# Substitutions in a minibinder against a bacterial YCII-related domain-containing protein

The target is a YCII-related domain-containing protein from bacteria.

Target sequence: MILYSAYFKTVNKALDEEIRQAHLDYIYKLMDDGVIVAKGPFTDHSGGLIIYKASDFEEASGYVMQDPVCLHGSRTVEIKEWKSSLEV

Starting binder sequence: MKKVTLEMFGKLVDLEIPDDASDEETKKVFEEIVKDLAEEQGYDREKFTFVLTVNEHKGLTYYYFFANYKGEPVGVKVKSEGGSWPNFSFPKQ

All structures and outcomes here are computed predictions, and none has been tested by experiment.

## Candidate 1: L52F

Binder L52, on strand 3, only grazes target T76. With L52F, this binder is predicted to grip the target worse, so the starting design remains the running best.

The phenylalanine finds no lasting partner, and binder W85 loses its contact with target S61. Side chains alternate between the faces of a strand, and the binder meets the target through positions 51 and 53, so the larger ring probably points away and disturbs the binder's own packing.

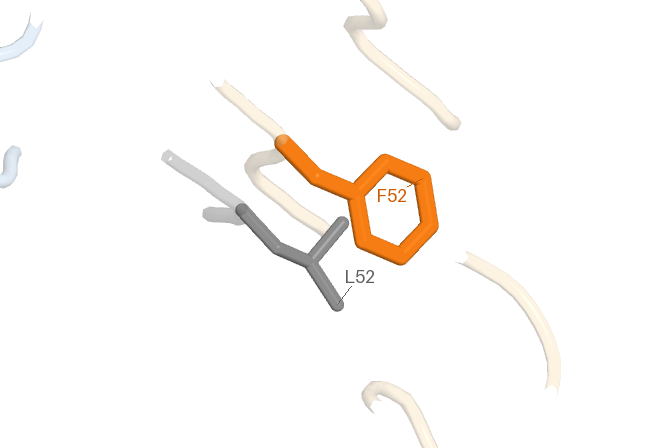
Close-up of L52F, with the old side chain gray and the new one orange; target residues are blue in close-ups, but none is near enough to appear here. Dashes in these pictures mark polar contacts in a single prediction; only those that persist from model to model count as bonds in the text.

## Candidate 2: Y64R

Binder Y64, on strand 4, lies against target S61 and M65 and hydrogen bonds to S61. What Y64R produces is much weaker predicted binding, and it is dropped.

The binder can no longer be placed reliably on the target, so there are no new contacts to read. A flexible, charged arginine is probably a poor replacement for a flat ring against this uncharged patch of helix.

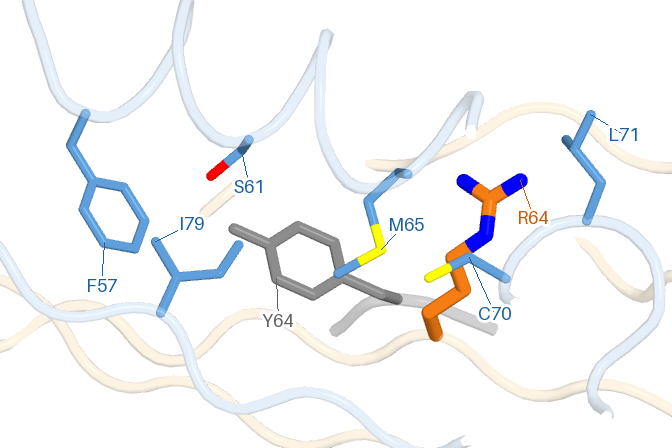
Y64R with target F57, S61, M65, C70, L71 and I79.

## Candidate 3: T53L and Y64I

Binder T53, on strand 3, touches target V77. It becomes leucine, while isoleucine replaces the binder Y64 ring beside target S61 and M65. For T53L with Y64I, the computed binding verdict is strongly unfavorable, and neither is kept.

No dependable arrangement of the complex emerges. A short, branched isoleucine may fail to cover the surface that the ring covers, but the leucine could also be responsible.

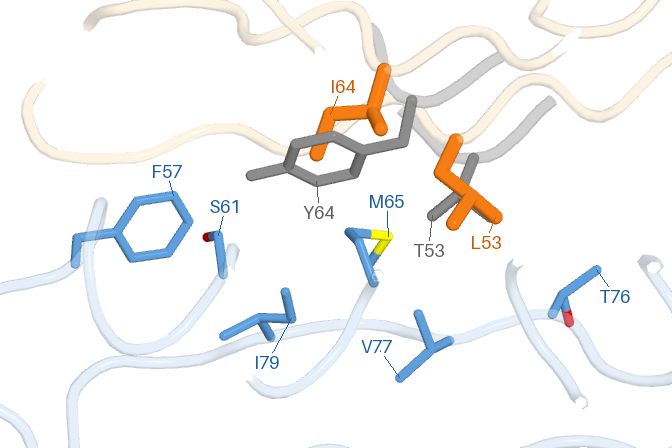
T53L and Y64I with target F57, S61, M65, T76, V77 and I79.

## Candidate 4: Y64F

This substitution keeps the ring of binder Y64 and removes the hydroxyl, giving up the hydrogen bond to target S61. Relative to the running best, Y64F is predicted to favor complex formation, and it is carried forward.

F64 still meets target S61 and M65 and now reaches F57 and I79. Binder N55 gains contact with target E78, binder P86 meets target M65, and the binder S89 backbone hydrogen bonds to target Q66, although binder W85 leaves target S61. The site is largely hydrophobic, so burying a hydroxyl there may cost more than its hydrogen bond returns.

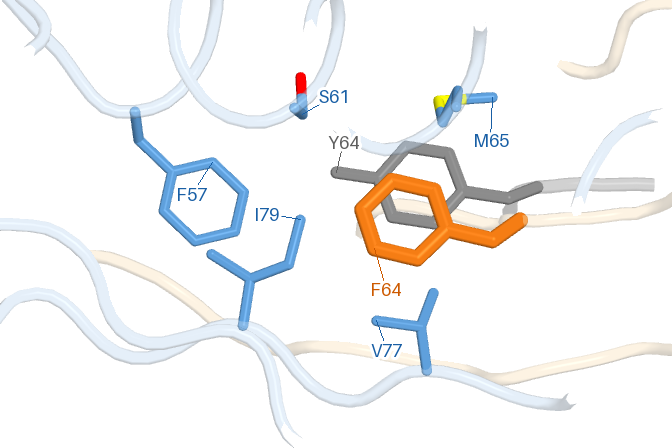
Y64F with target F57, S61, M65, V77 and I79.

## Candidate 5: H57W and K58Y

Binder H57, on strand 3, rests against target F57 and E81, and the binder's adjoining loop residue K58 forms a salt bridge with that glutamate. The modelled grip of the H57W and K58Y variant loosens, so the running best stands.

W57 has the same partners as the histidine, while Y58 only brushes target E81. Binder F64 loses target F57 and I79, though binder T53 and N68 gain contacts. Losing the salt bridge is a plausible cause, but the bulk of tryptophan cannot be excluded.

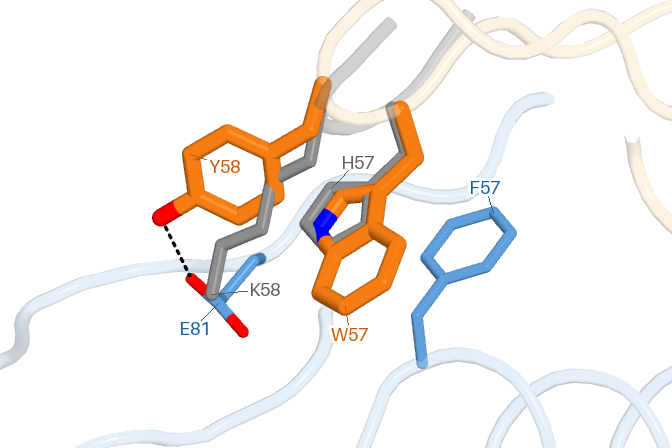
H57W and K58Y with target F57 and E81.

## Candidate 6: N87R

Binder N87 sits in a loop, in marginal contact with target E58 and G62. There is reason to expect that N87R makes binding neither stronger nor weaker, and it is not adopted.

R87 forms a salt bridge with target D56 and lies along E58. Binder N68 and G71 gain contacts around target H72, but the bond from binder S89 to target Q66 disappears. A positive charge suits this acidic patch, yet an exposed salt bridge competes with water and may add little.

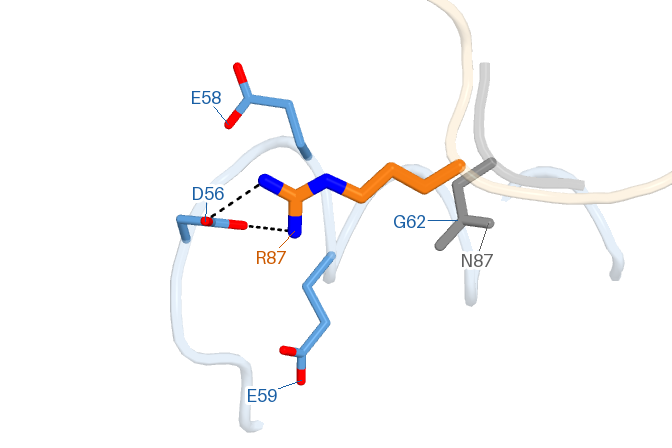
N87R with target D56, E58, E59 and G62.

## Candidate 7: F64L and N68F

Both positions lie on binder strand 4. F64 contacts target F57, S61, M65 and I79, and binder N68 hydrogen bonds to the backbone of target H72. With F64L and N68F, this binder is predicted to grip the target far worse, and both are discarded.

The modelled complex is too uncertain to show contacts. Leucine removes an aromatic face at position 64, and a phenylalanine side chain at 68 cannot make the asparagine's hydrogen bond. Either loss could account for the result.

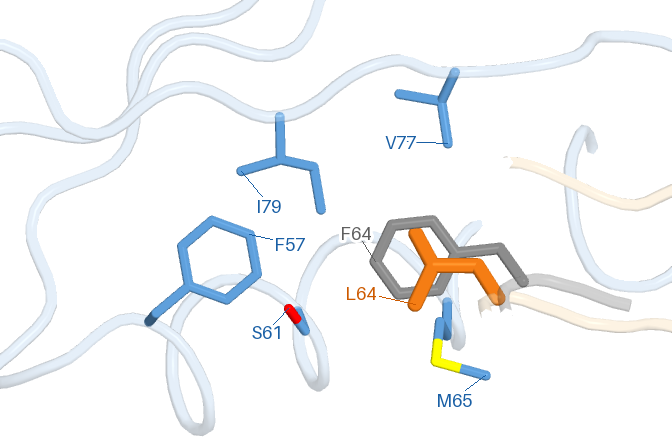
F64L with target F57, S61, M65, V77 and I79.

## Candidate 8: Y62I and N87Q

Binder Y62, on strand 4, lies against target F57 and E58 and hydrogen bonds to E58, while binder N87 skims target E58 and G62. What Y62I with N87Q produces is weaker predicted binding, and the pair is set aside.

I62 retains target F57 but loses E58, which binder Q87 hardly reaches. The salt bridge from binder K58 to target E81 also goes. Removal of the tyrosine looks the likelier cause, though the pair does not isolate it.

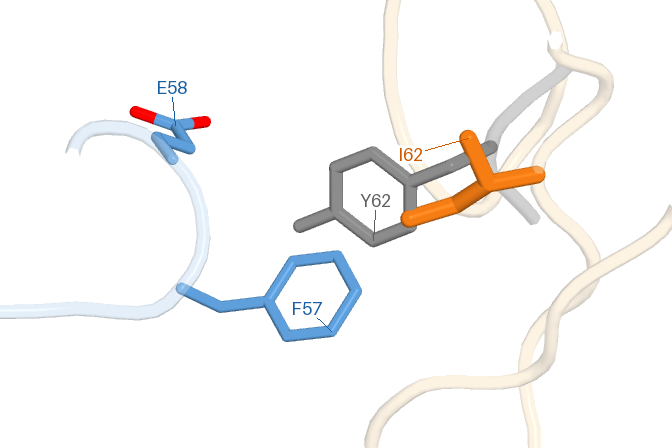
Y62I with target F57 and E58.

## Candidate 9: A67Q

Binder A67, on strand 4, makes only faint contact with target L71. Looking at A67Q, the predicted binding verdict is strongly unfavorable, and alanine stays.

The binder has no trustworthy placement, so contacts do not explain the loss. Position 67 lies between the binder's target-facing F66 and N68 and probably points into its own fold, where a longer polar side chain may not fit.

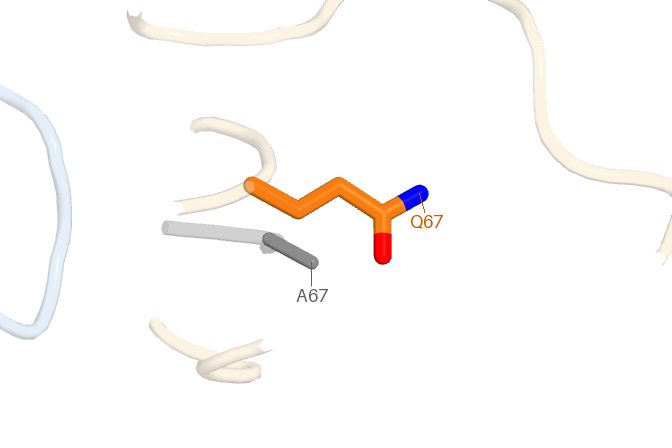
A67Q, with no target residue near enough to be drawn.

## Candidate 10: F66M and G75P

Binder F66, on strand 4, covers target M65, C70 and L71, while the binder's loop residue G75 has no consistent target contact. Relative to the running best, F66M with G75P seems to leave predicted complex formation unaffected, and the pair is not kept.

M66 keeps the ring's partners, and P75 stays off the target. Elsewhere, gains around target H72 accompany losses at binder N55, F64 and P86. Methionine can apparently supply the hydrophobic surface needed at 66, unless the proline masks a cost.

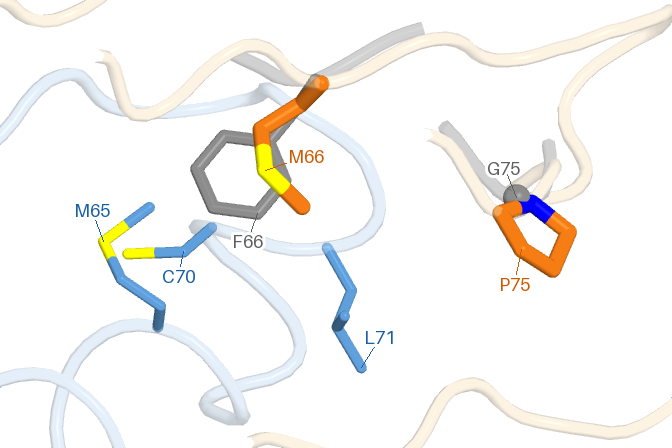
F66M and G75P with target M65, C70 and L71.

## Candidate 11: Y62N

Asparagine replaces binder Y62, whose ring contacts target F57 and E58 and whose hydroxyl can bond to the latter. The computed grip of the Y62N variant loosens sharply, and tyrosine is retained.

N62 scarcely reaches target F57 and loses E58. More distant contacts also go, including binder F88 with target L71 and binder S89 with target Q66. Polarity alone seems insufficient here, and the position probably needs tyrosine's reach and broad ring.

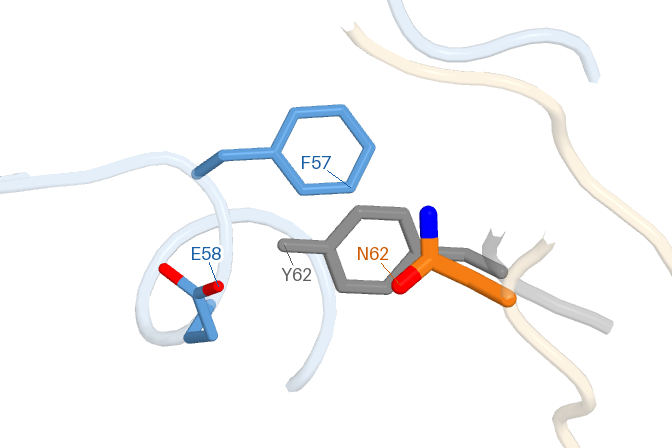
Y62N with target F57 and E58.

## Candidate 12: G83T

Binder G83 is a loop residue with no regular partner on the target. There is reason to expect that G83T makes binding stronger, and it joins Y64F in the running best.

T83 itself only grazes target E58, but neighboring binder S84 now hydrogen bonds to that glutamate through both backbone and side chain. Binder F64 also reaches target V77. The benefit is probably indirect: threonine allows fewer backbone shapes than glycine and may hold the loop where S84 can bond.

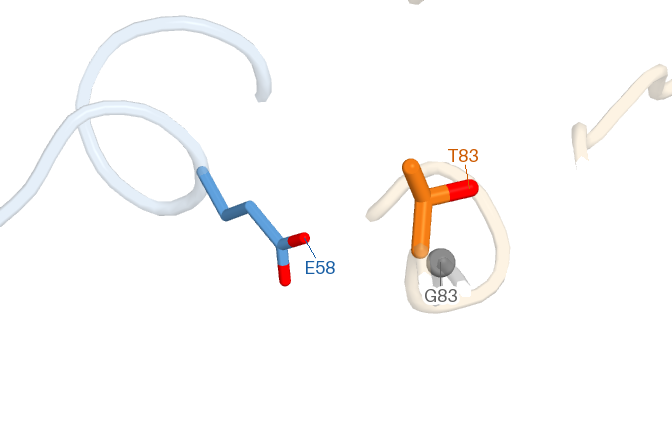
G83T with target E58.

## Candidate 13: N87K and F88Y

In the same loop, binder N87 now lightly touches target G62, and binder F88 rests on target M65, Q66 and L71. With N87K and F88Y, this binder is predicted to grip the target better, and both are carried forward.

K87 lies along target E58 and E59, and binder Y88 keeps target M65 and Q66 but leaves L71. Binder N55 gains target F57, while binder T53 and F64 lose contacts with the target strand carrying V77 and I79. Lysine may complement the acidic patch, and tyrosine may suit the polar edge near target Q66. Neither is isolated, and the neutral N87R result cautions against crediting charge alone.

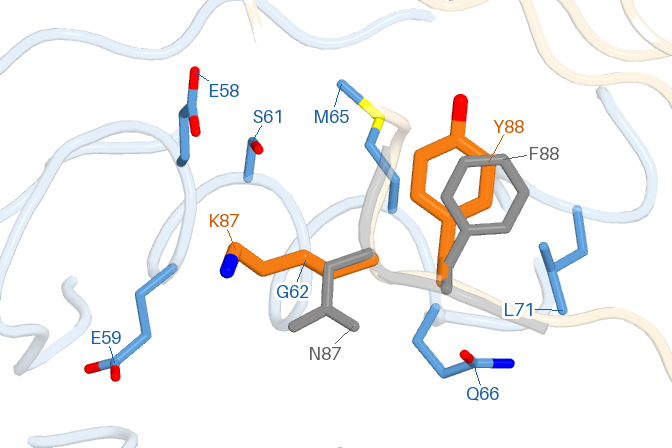
N87K and F88Y with target E58, E59, S61, G62, M65, Q66 and L71.

## Candidate 14: T53N and G75P

Binder T53 now only skims target T76 and V77, and binder G75 still lacks a steady partner. What T53N with G75P produces is tighter predicted binding, and this becomes the running best.

N53 touches target M65 and hydrogen bonds to the backbone of target V77, while P75 remains out of contact. The amide plausibly satisfies an exposed backbone group on the target strand. Binder N68 and G71 gain hydrogen bonds to target L71 and H72, but those also appear in neutral candidates 6 and 10. That points toward N53, although proline may help by stiffening its loop.

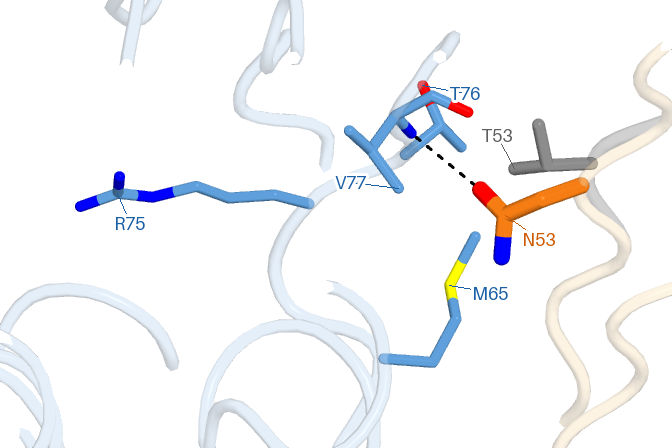
T53N with target M65, R75, T76 and V77.

## Candidate 15: F64M

In the running best, binder F64 contacts target S61 and M65. For F64M, the modelled binding verdict is unfavorable, and phenylalanine stays.

M64 reaches target V64, M65, V77 and I79. However, binder N53 loses target M65, and binder N68 loses its bond to the target H72 backbone. Touching more residues need not mean a better fit, and a rigid ring may support the surrounding interface better than a flexible chain.

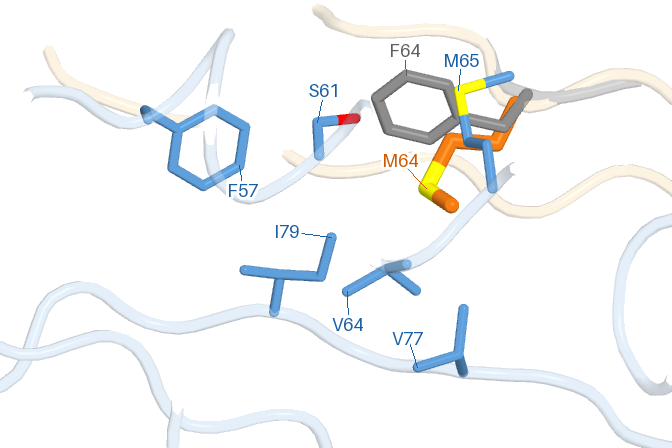
F64M with target F57, S61, V64, M65, V77 and I79.

## Candidate 16: Y62D and K87N

Binder Y62 contacts target F57 and hydrogen bonds to E58, while binder K87 lies against target E58 and E59. Relative to the running best, Y62D with K87N is predicted to strongly disfavor complex formation, and neither is adopted.

D62 makes only glancing contact with target F57, as does binder N87 with target E58. A regained salt bridge from binder K58 to target E81 does not compensate. The pair removes a ring and makes the binder more negative beside an acidic surface, and both effects may contribute.

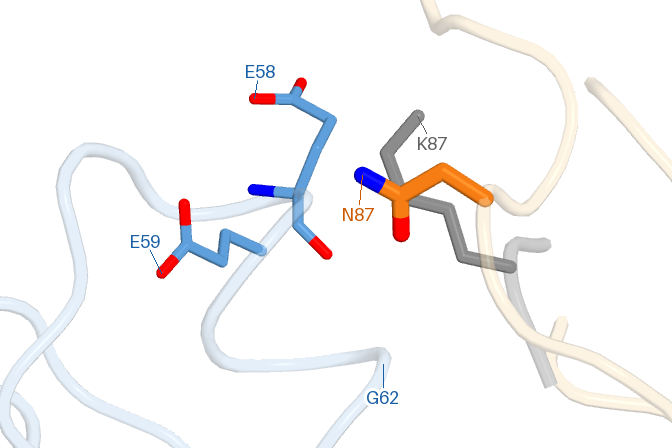
K87N with target E58, E59 and G62.

## Candidate 17: E72K

Binder E72, in a loop, just brushes target H72. The predicted grip of the E72K variant neither tightens nor loosens, so the running best is unchanged.

K72 makes no persistent target contact. The position probably faces solvent, where even a charge reversal matters little.

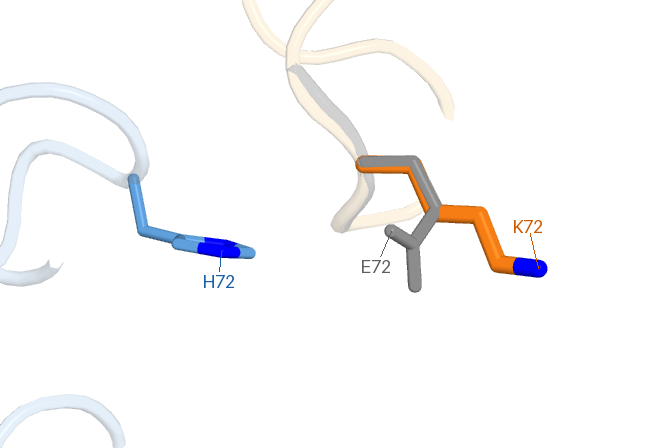
E72K with target H72.

## The overall best design

Candidate 14 is the overall best, carrying T53N, Y64F, G75P, G83T, N87K and F88Y. Its predicted binding is far better than that of the starting design, and its interface is modelled with confidence.

Final binder sequence: MKKVTLEMFGKLVDLEIPDDASDEETKKVFEEIVKDLAEEQGYDREKFTFVLNVNEHKGLTYYFFFANYKGEPVPVKVKSEGTSWPKYSFPKQ

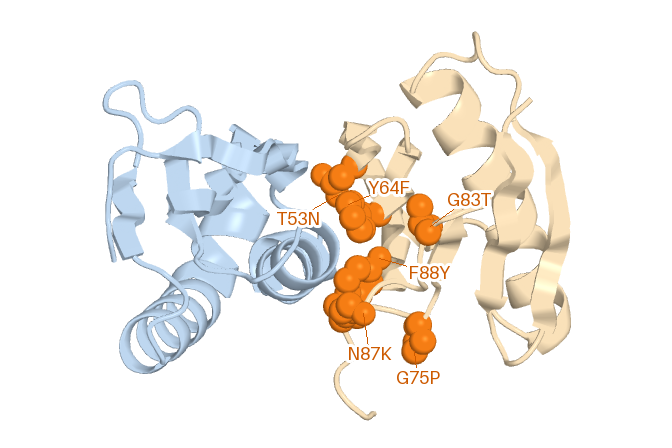
The whole final complex, with the target pale blue, the binder pale orange and side chains that differ from the start as orange spheres.

## What this target wants from a binder

The predictions favor a hydrophobic center on binder strand 4, laid over target F57, S61, M65 and L71. Phenylalanine does best among the residues tried at binder position 64. Position 62 favors tyrosine, which offers a ring to target F57 and a hydrogen bond to target E58. Binder position 66 appears to accept phenylalanine or methionine.

Around that center, the favored design uses binder asparagines 53, 55 and 68 to bond to the target backbone at V77, I79 and L71/H72, respectively. In the binder loop, threonine at 83 is favored, probably because it helps S84 engage target E58. Binder K87 and Y88 are favored as a pair, facing target E58/E59 and M65/Q66.

The predictions argue against nonaromatic residues at binder positions 62 and 64, and against the larger side chains tried at 52 and 67, despite their minimal target contact. They also disfavor combining tryptophan at 57 with tyrosine at 58. An extra salt bridge or a wider spread of contacts does not by itself ensure better predicted binding.